# Substitutions in a nanobody against a Streptomyces PFL domain-containing protein

The target is a PFL domain-containing protein from Streptomyces, possibly just one domain of it. Its site is mostly helical, mixing charged and nonpolar side chains, with a short loop alongside.

Target sequence: MNSRAAEGIPVDVETMRRTIDRALVLRSKPLVRTELEELEGLLRGHIEVILPDAVQRTERLWRGSREWYLDRSTLGTVANNVRLGLGDEPMGNYVHVTRLARDCGWLLSRHAERASS

Starting nanobody: EVQLVESGGGLVQAGGSLRLSCAASGSTSSIISRRWYRQAPGKQRELVASIGYSGITNYVDSVKGRFTISRDNAENTLYLQMNSLKPEDTAVYYCWDLDYSGGFTSYWGQGTQVTVSS

This is the structural model for those sequences.
């Protein structure tokens, strides 16, 4: 039994990557509101899983270092974007969903880097 | 600035229940994520449960089905209902909030002791 290992919310990288990939191919498809709503909800859920851990890891960096500043700036943008929702305009909604997908991808890349360090 | 104060801990027999509360002073309108963590003696602090901005909840496997995280935004309070408690749940429990306003800040509570006797 390995119950002594630290537990955390599982990060299902494969599922999150598939959601990201679905969002990133939207530019080659007609924009369907229900699909945008589904992807927005999934991406928001993914970001809400990873973002708090990313913040806590950044707080372990040397405060005021270049890395600390760059990561905090990006995390602030991610946090701001995730609280925004869909509006009435299809192109604006596409831009929003695409931004969430890129934010989620960035979080996943930082998650993998910090896990291997 | 937000202050977090946990309450509701105590000594309980295995199989029993406790409800933890975490009261937040100040506004919680910019809180993105709220979580419960726990730390047993000699162990690293570990995540227990999380509730996101959208209300989606997540749990670590060891507490699924036994613990329920919830919130009351009107009272700025986070809860952890803990049922079917086991001695392995003995720890200091901490609440944690992530606030995106004011430079993107996280806050920890002081902790509340939960002791489960066999």
């Amino acid at each position: 039994m390995n119950s002594r290992a630290a537990e955390g919310i599982p990060v299902d990288v494969e599922t999150m990557r598939r959601t990201i990939d679905r969002a990133l191919v939207l530019r080659s498809k007609p924009l369907v509101r229900t699909e945008l709503e589904e992807l927005e909800g999934l991406l928001r859920g993914h970001i809400e899983v990873i973002l708090p851990d990313a913040v806590q890891r950044t707080e372990r960096l040397w405060r005021g270092s270049r890395e600390w500043y760059l990561d905090r700036s990006t995390l602030g943008t991610v946090a701001n974007n995730v609280r925004l929702g869909l509006g009435d305009e299809p192109m604006g909604n596409y831009v929003h969903v695409t931004r969430l997908a890129r934010d989620c991808g960035w979080l996943l890349s930082r998650h993998a880097e910090r896990a291997s360090s | 600035e937000v202050q977090l104060v946990e309450s509701g801990g105590g000594l309980v027999q295995a199989g029993g229940s406790l409800r933890l509360s975490c009261a937040a002073s100040g506004s919680t309108s910019s809180i993105i994520s709220r979580r419960w963590y726990r730390q047993a003696p000699g162990k690293q602090r570990e995540l227990v449960a999380s509730i996101g901005y959208s209300g989606i909840t997540n749990y670590v496997d060891s507490v699924k089905g036994r613990f329920t995280i919830s919130r009351d935004n009107a009272e700025n309070t986070l809860y952890l209902q803990m049922n079917s408690l086991k001695p392995e749940d003995t720890a200091v429990y901490y609440c944690w909030d992530l606030d995106y306003s004011g430079g993107f800040t996280s806050y920890w509570g002081q902790g509340t002791q939960v002791t489960v006797s066999s």

Nothing here is measured: structures and outcomes alike are computed predictions. Numbering is sequential along each chain, not by an antibody scheme. All substitutions are in the binder, and each candidate is compared with the current lead, initially the starting nanobody.

## W96V + S106Y

In CDR3, W96 packs against target P52 and Q56, while S106 has no steady contact. Predicted affinity decreases. The candidate has no reliable pose, perhaps because valine cannot cover the surface that tryptophan does, though tyrosine may contribute.

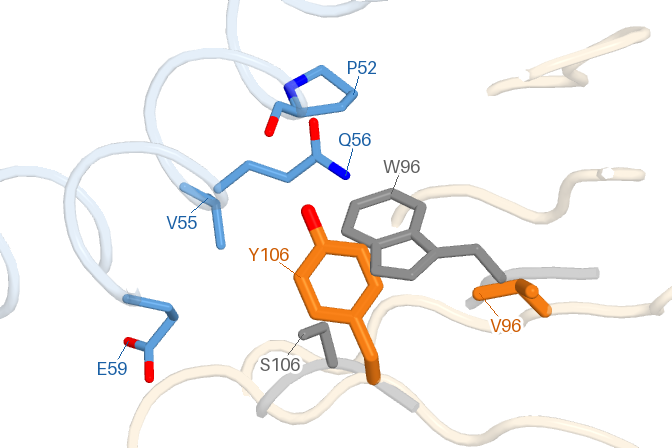
W96V and S106Y near target P52, V55, Q56 and E59, with old side chains gray, new ones orange and target residues blue. Only one of the repeated predictions is pictured each time, with dashes for its possible hydrogen bonds; the text goes by what most predictions agree on, which may be fewer bonds.

## S33M + Y53E

S33 in CDR1 rests on target P52; Y53 in CDR2 packs on target R83 and hydrogen-bonds to E48 through its backbone. The pair is predicted to be harmful, and placement becomes uncertain. Methionine may crowd P52, or glutamate may repel E48.

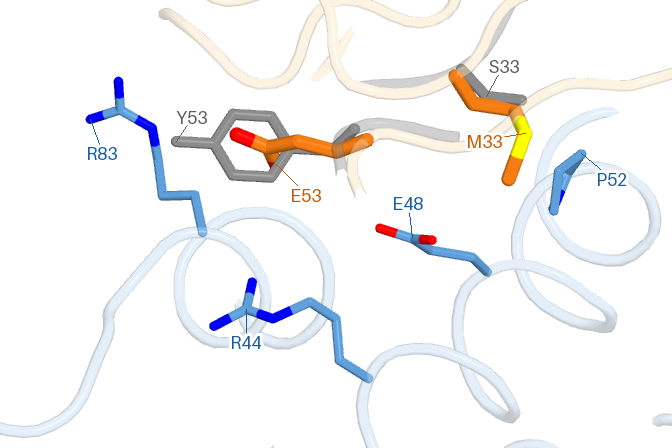
S33M and Y53E with target R44, E48, P52 and R83.

## R35D + Y53V

R35 in CDR1 forms a salt bridge with target D53, packs on P52 and hydrogen-bonds to the V49 backbone. Y53 contacts target E48 and R83. Predicted affinity decreases sharply, with no dependable pose. Putting an acid opposite D53 is a likely cause, although valine's share is unknown.

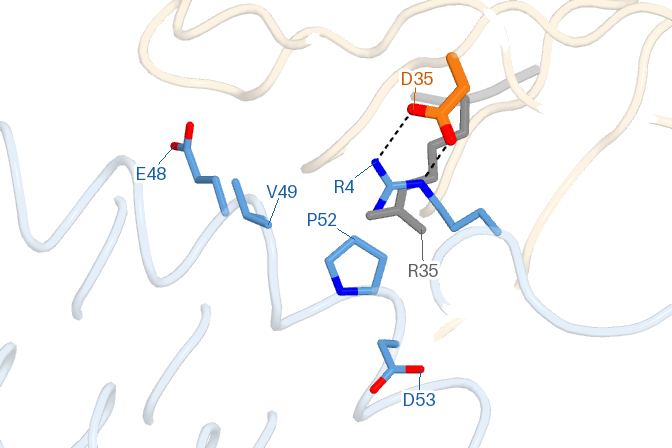
R35D with target E48, V49, P52 and D53.

## Y53S + S106T

Y53 lies against target R83 with its backbone bonded to E48, and S106 lacks a stable partner. Predicted affinity increases, making this the current lead. S53 keeps the backbone bond and adds a side-chain bond to E48, while T106 hydrogen-bonds to target E59. Either hydroxyl could help by pairing with a carboxylate. Binder L98 also gains packing on L51 and P52, and Y100 on N80, while F104 loses A79.

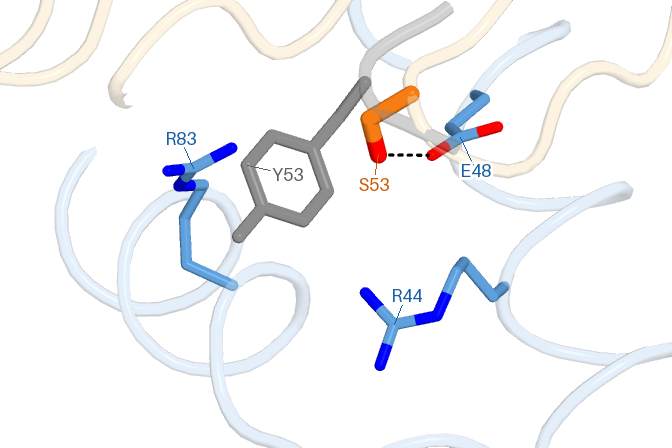
Y53S with target R44, E48 and R83.

## W96H + F104Y

W96 covers target P52 and Q56, and F104 in CDR3 packs on target V55, R72, L75 and G76. The pair is predicted to be harmless but brings no clear gain, so the lead stays. H96 only grazes its partners, while Y104 adds hydrogen bonds to E59 and R72. These may offset the lost packing.

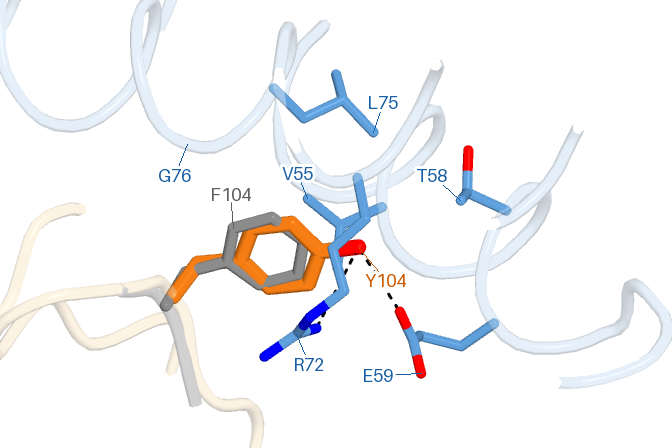
F104Y with target V55, E59, R72, L75 and G76.

## G52H + I56L

In CDR2, G52 and I56 lightly touch target E48 and G45, respectively. Predicted affinity decreases. H52 still only brushes E48, and L56 has no steady contact. These small changes do not explain the loss.

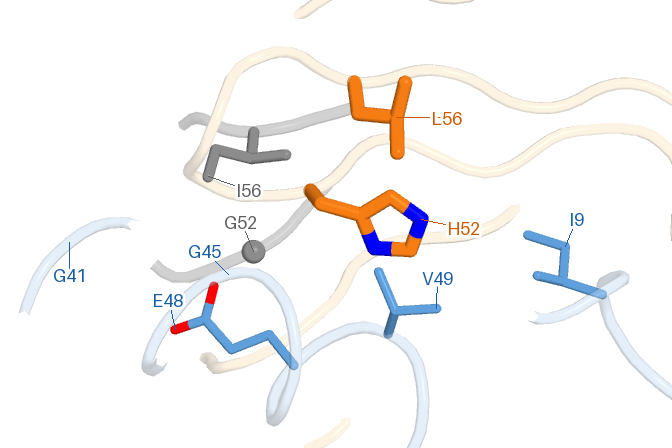
G52H and I56L near target I9, G45, E48 and V49.

## W96T + F104Y

W96 again starts on target P52 and Q56, and F104 on the patch around V55 and L75. This combination is predicted to be very harmful, yielding no reliable pose. It differs from W96H + F104Y only at position 96, so histidine fares much better there than threonine. A flat ring probably suits this surface better than a short, branched side chain.

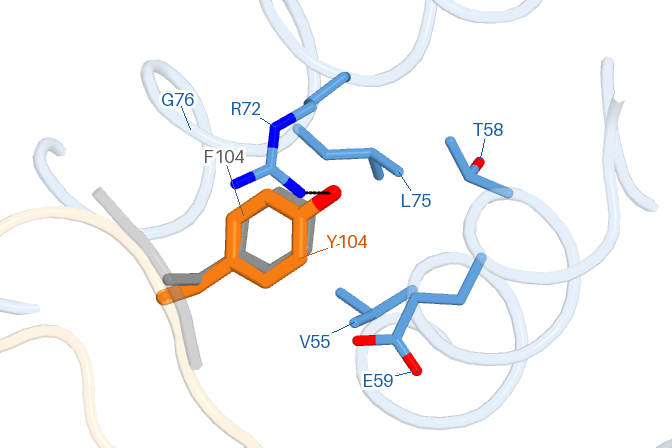
F104Y beside target V55, E59, R72 and L75.

## R35G + G52Y

R35 engages target V49, P52 and D53, while G52 skims E48. Predicted affinity decreases steeply, and the binder cannot be placed with confidence. Glycine cannot supply the salt bridge, and tyrosine may not fit where there was no side chain; either could be responsible.

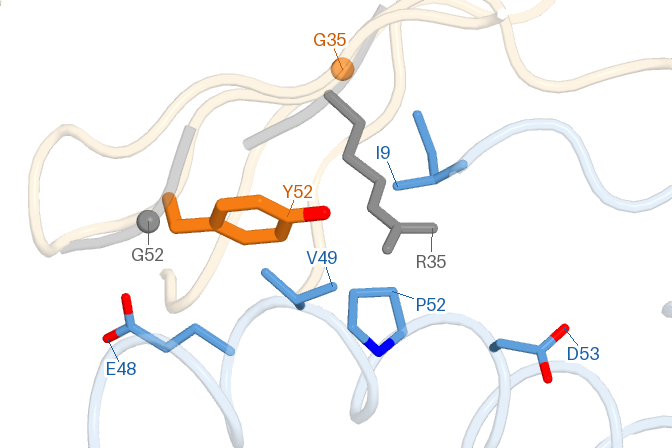
R35G and G52Y with target E48, V49, P52 and D53.

## S29P + S54D

S29 in CDR1 has no steady contact, whereas S54 in CDR2 hydrogen-bonds to target E48 through backbone and side chain. The substitutions are predicted to be harmful. P29 finds no partner, and D54 replaces those bonds with a negative charge beside E48, a plausible source of repulsion. Binder I32 also trades packing on A79 for E48, and Y100 loses N80.

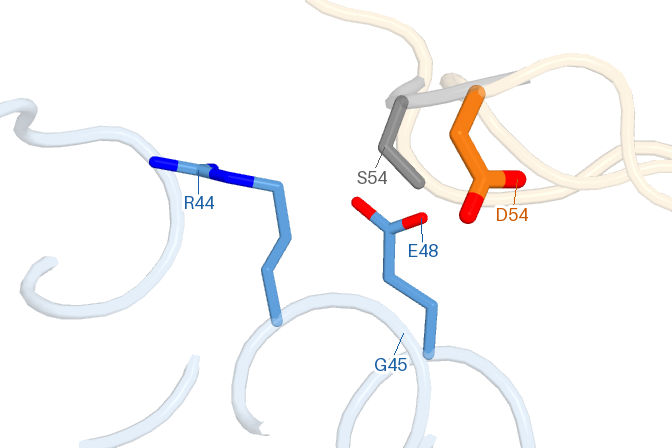
S54D with target R44, G45 and E48.

## N58R + L98E

N58 in CDR2 packs on target I9, and L98 in CDR3 sits on target L51, P52 and V55. A large decrease in predicted affinity follows, and no trustworthy pose emerges. Burying a carboxylate on that nonpolar patch is probably costly, though the long arginine may also interfere.

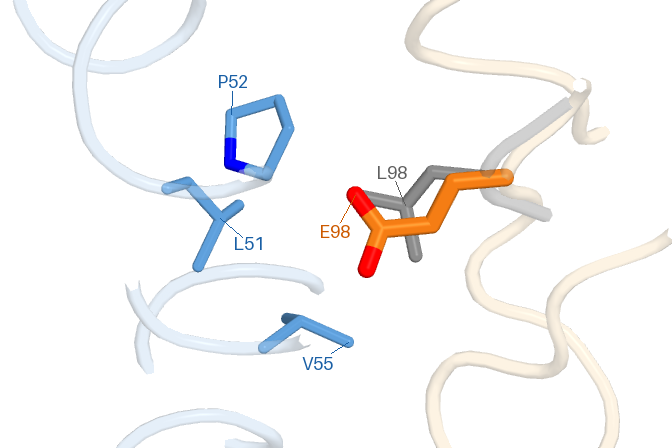
L98E, laid onto the current lead's pose, with target L51, P52 and V55.

## S33A + T105R

S33 now only brushes target E48 and P52, and T105 in CDR3 has no steady contact. The pair is predicted to be helpful and joins Y53S + S106T in the current lead. A33 keeps the same light touch, R105 finds no stable partner, and binder Y100 gains a hydrogen bond to target N80. The substituted residues' own contacts do not explain the gain.

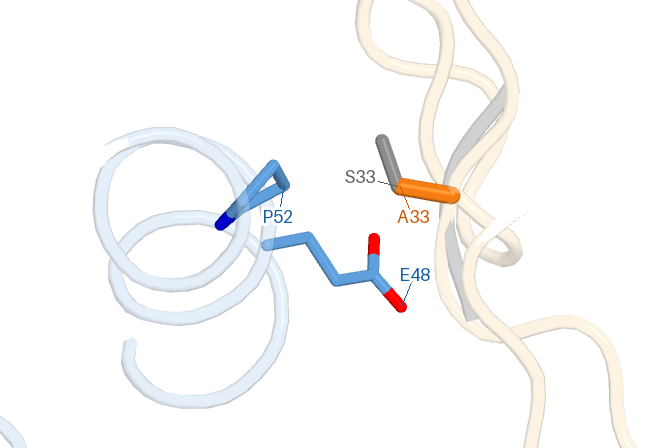
S33A with target E48 and P52.

## S29D + I56S

S29 has no regular partner, and I56 grazes target G45. Predicted affinity decreases. D29 only just reaches target R83, and S56 makes no steady contact. Binder Y100 gains packing on G76, but I32 loses V82, Y37 loses its packing on Q56, and S54 loses its backbone bond to E48. Those indirect losses may account for the result.

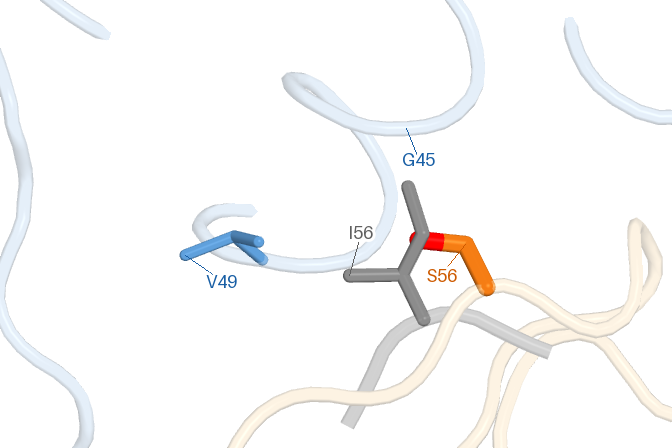
I56S with target G45 and V49.

## S29D + N58G

S29 lacks a steady contact, while N58 rests on target I9. This candidate is predicted to be harmless, roughly matching the lead without replacing it. D29 and G58 only brush target R83 and I9, respectively. Binder Y100 gains G76, while I32 loses packing and R35 loses its bond to the V49 backbone. The contacts do not show why these changes balance.

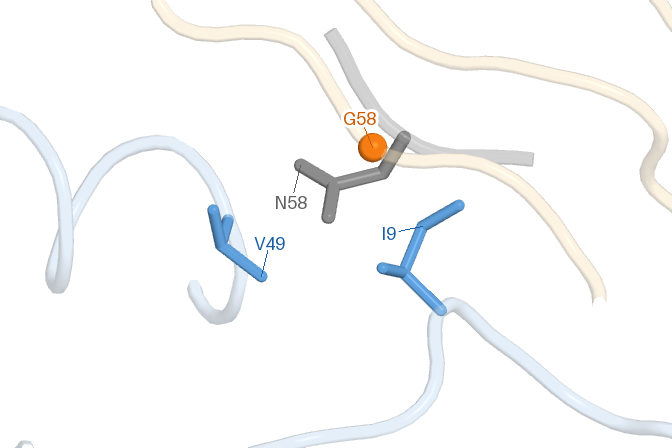
N58G with target I9 and V49.

## I56S + N58G

I56 skims target G45, and N58 packs on target I9. Predicted affinity increases, and both substitutions enter the current lead. S56 now packs on G45, while G58 only grazes I9. Binder R35 gains a hydrogen bond to Q56 and Y100 packs on G76, although I32, Y37 and L98 shed some packing. Smaller side chains may let CDR2 settle closer. Neither substitution helps when paired with S29D, so they may work jointly, or D29 may mask a benefit.

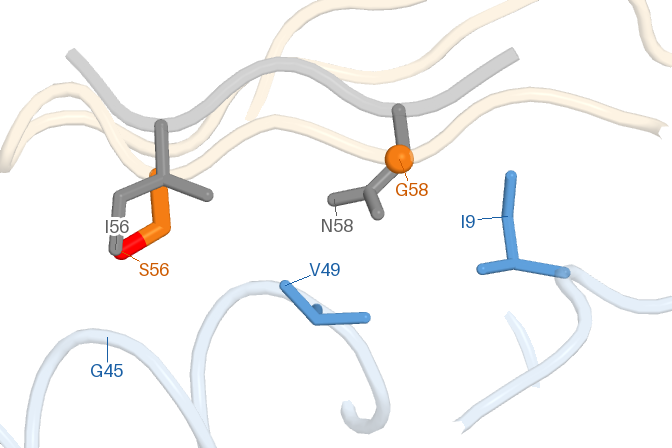
I56S and N58G with target I9, G45 and V49.

## S50G + G58S

S50 and G58 in CDR2 both lightly touch target I9. The pair is predicted to be harmful. G50 still brushes I9 and S58 now packs on it, so the contacts offer no explanation for the decline.

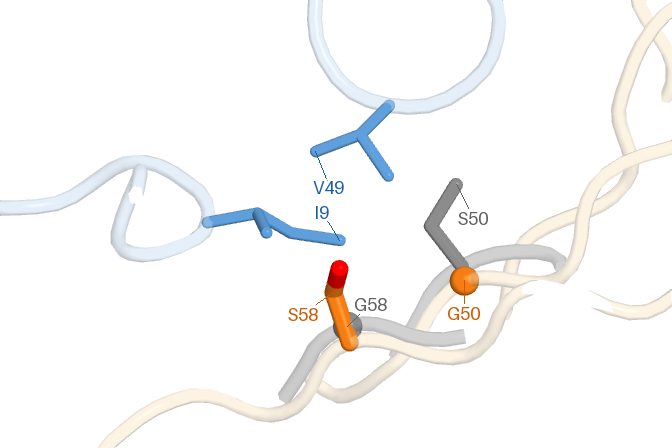
S50G and G58S with target I9 and V49.

## I32D + S56R

I32 in CDR1 grazes target E48, L51, A79 and R83, and S56 packs on target G45. Predicted affinity decreases greatly. The pose shifts: D32 has no steady contact, and R56 only skims G45, H46 and V49. Binder Y37 and Y100 find new packing, but R35 loses its bond to Q56, S54 leaves R44 and Y100 leaves G76. Charge at a partly nonpolar spot, or bulk against G45, may displace the binder.

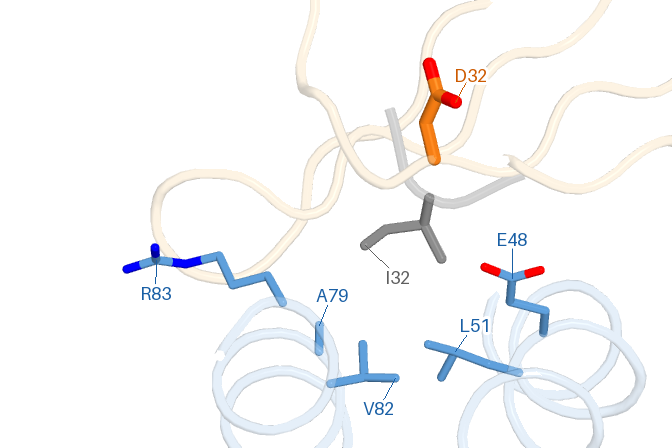
I32D with target E48, L51, A79, V82 and R83.

## The resulting design

The best design carries S33A + Y53S + I56S + N58G + T105R + S106T. Its predicted affinity is far above that of the starting nanobody, and the modelled interface is moderately confident.

Final sequence: EVQLVESGGGLVQAGGSLRLSCAASGSTSSIIARRWYRQAPGKQRELVASIGSSGSTGYVDSVKGRFTISRDNAENTLYLQMNSLKPEDTAVYYCWDLDYSGGFRTYWGQGTQVTVSS

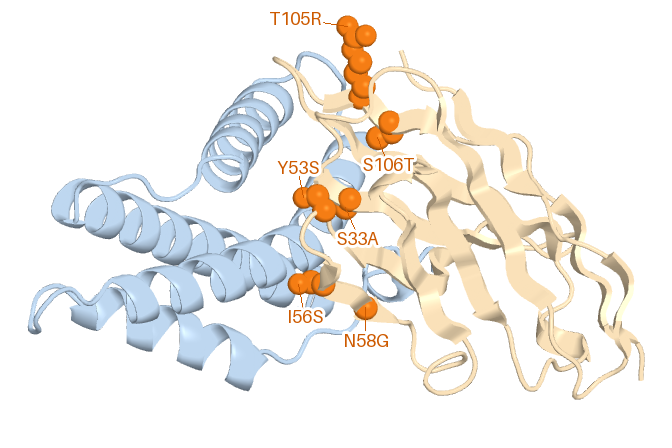
The final complex, with the target pale blue, the binder pale orange and side chains that differ from the start as orange spheres.

## What the predictions favor

Because substitutions come in pairs, most single-position preferences are inferences. The predictions favor arginine at binder position 35, paired with target D53 and bonded to Q56. Nonpolar CDR3 side chains carry much of the packing: W96 on target P52 and Q56, L98 on P52 and V55, Y100 on G76 and A79, and F104 across V55, R72, L75, G76 and A79. Framework Y37 bonds to target Q56, and L47 covers G8 and I9.

In CDR2, the predictions favor small residues: serines at 53 and 54 to hydrogen-bond with target E48, serine at 56 against G45, and glycine at 52 and 58. They disfavor candidates with acids at binder positions 32, 35, 53, 54 or 98, short branched side chains at 96, or bulky ones at 33 or 52.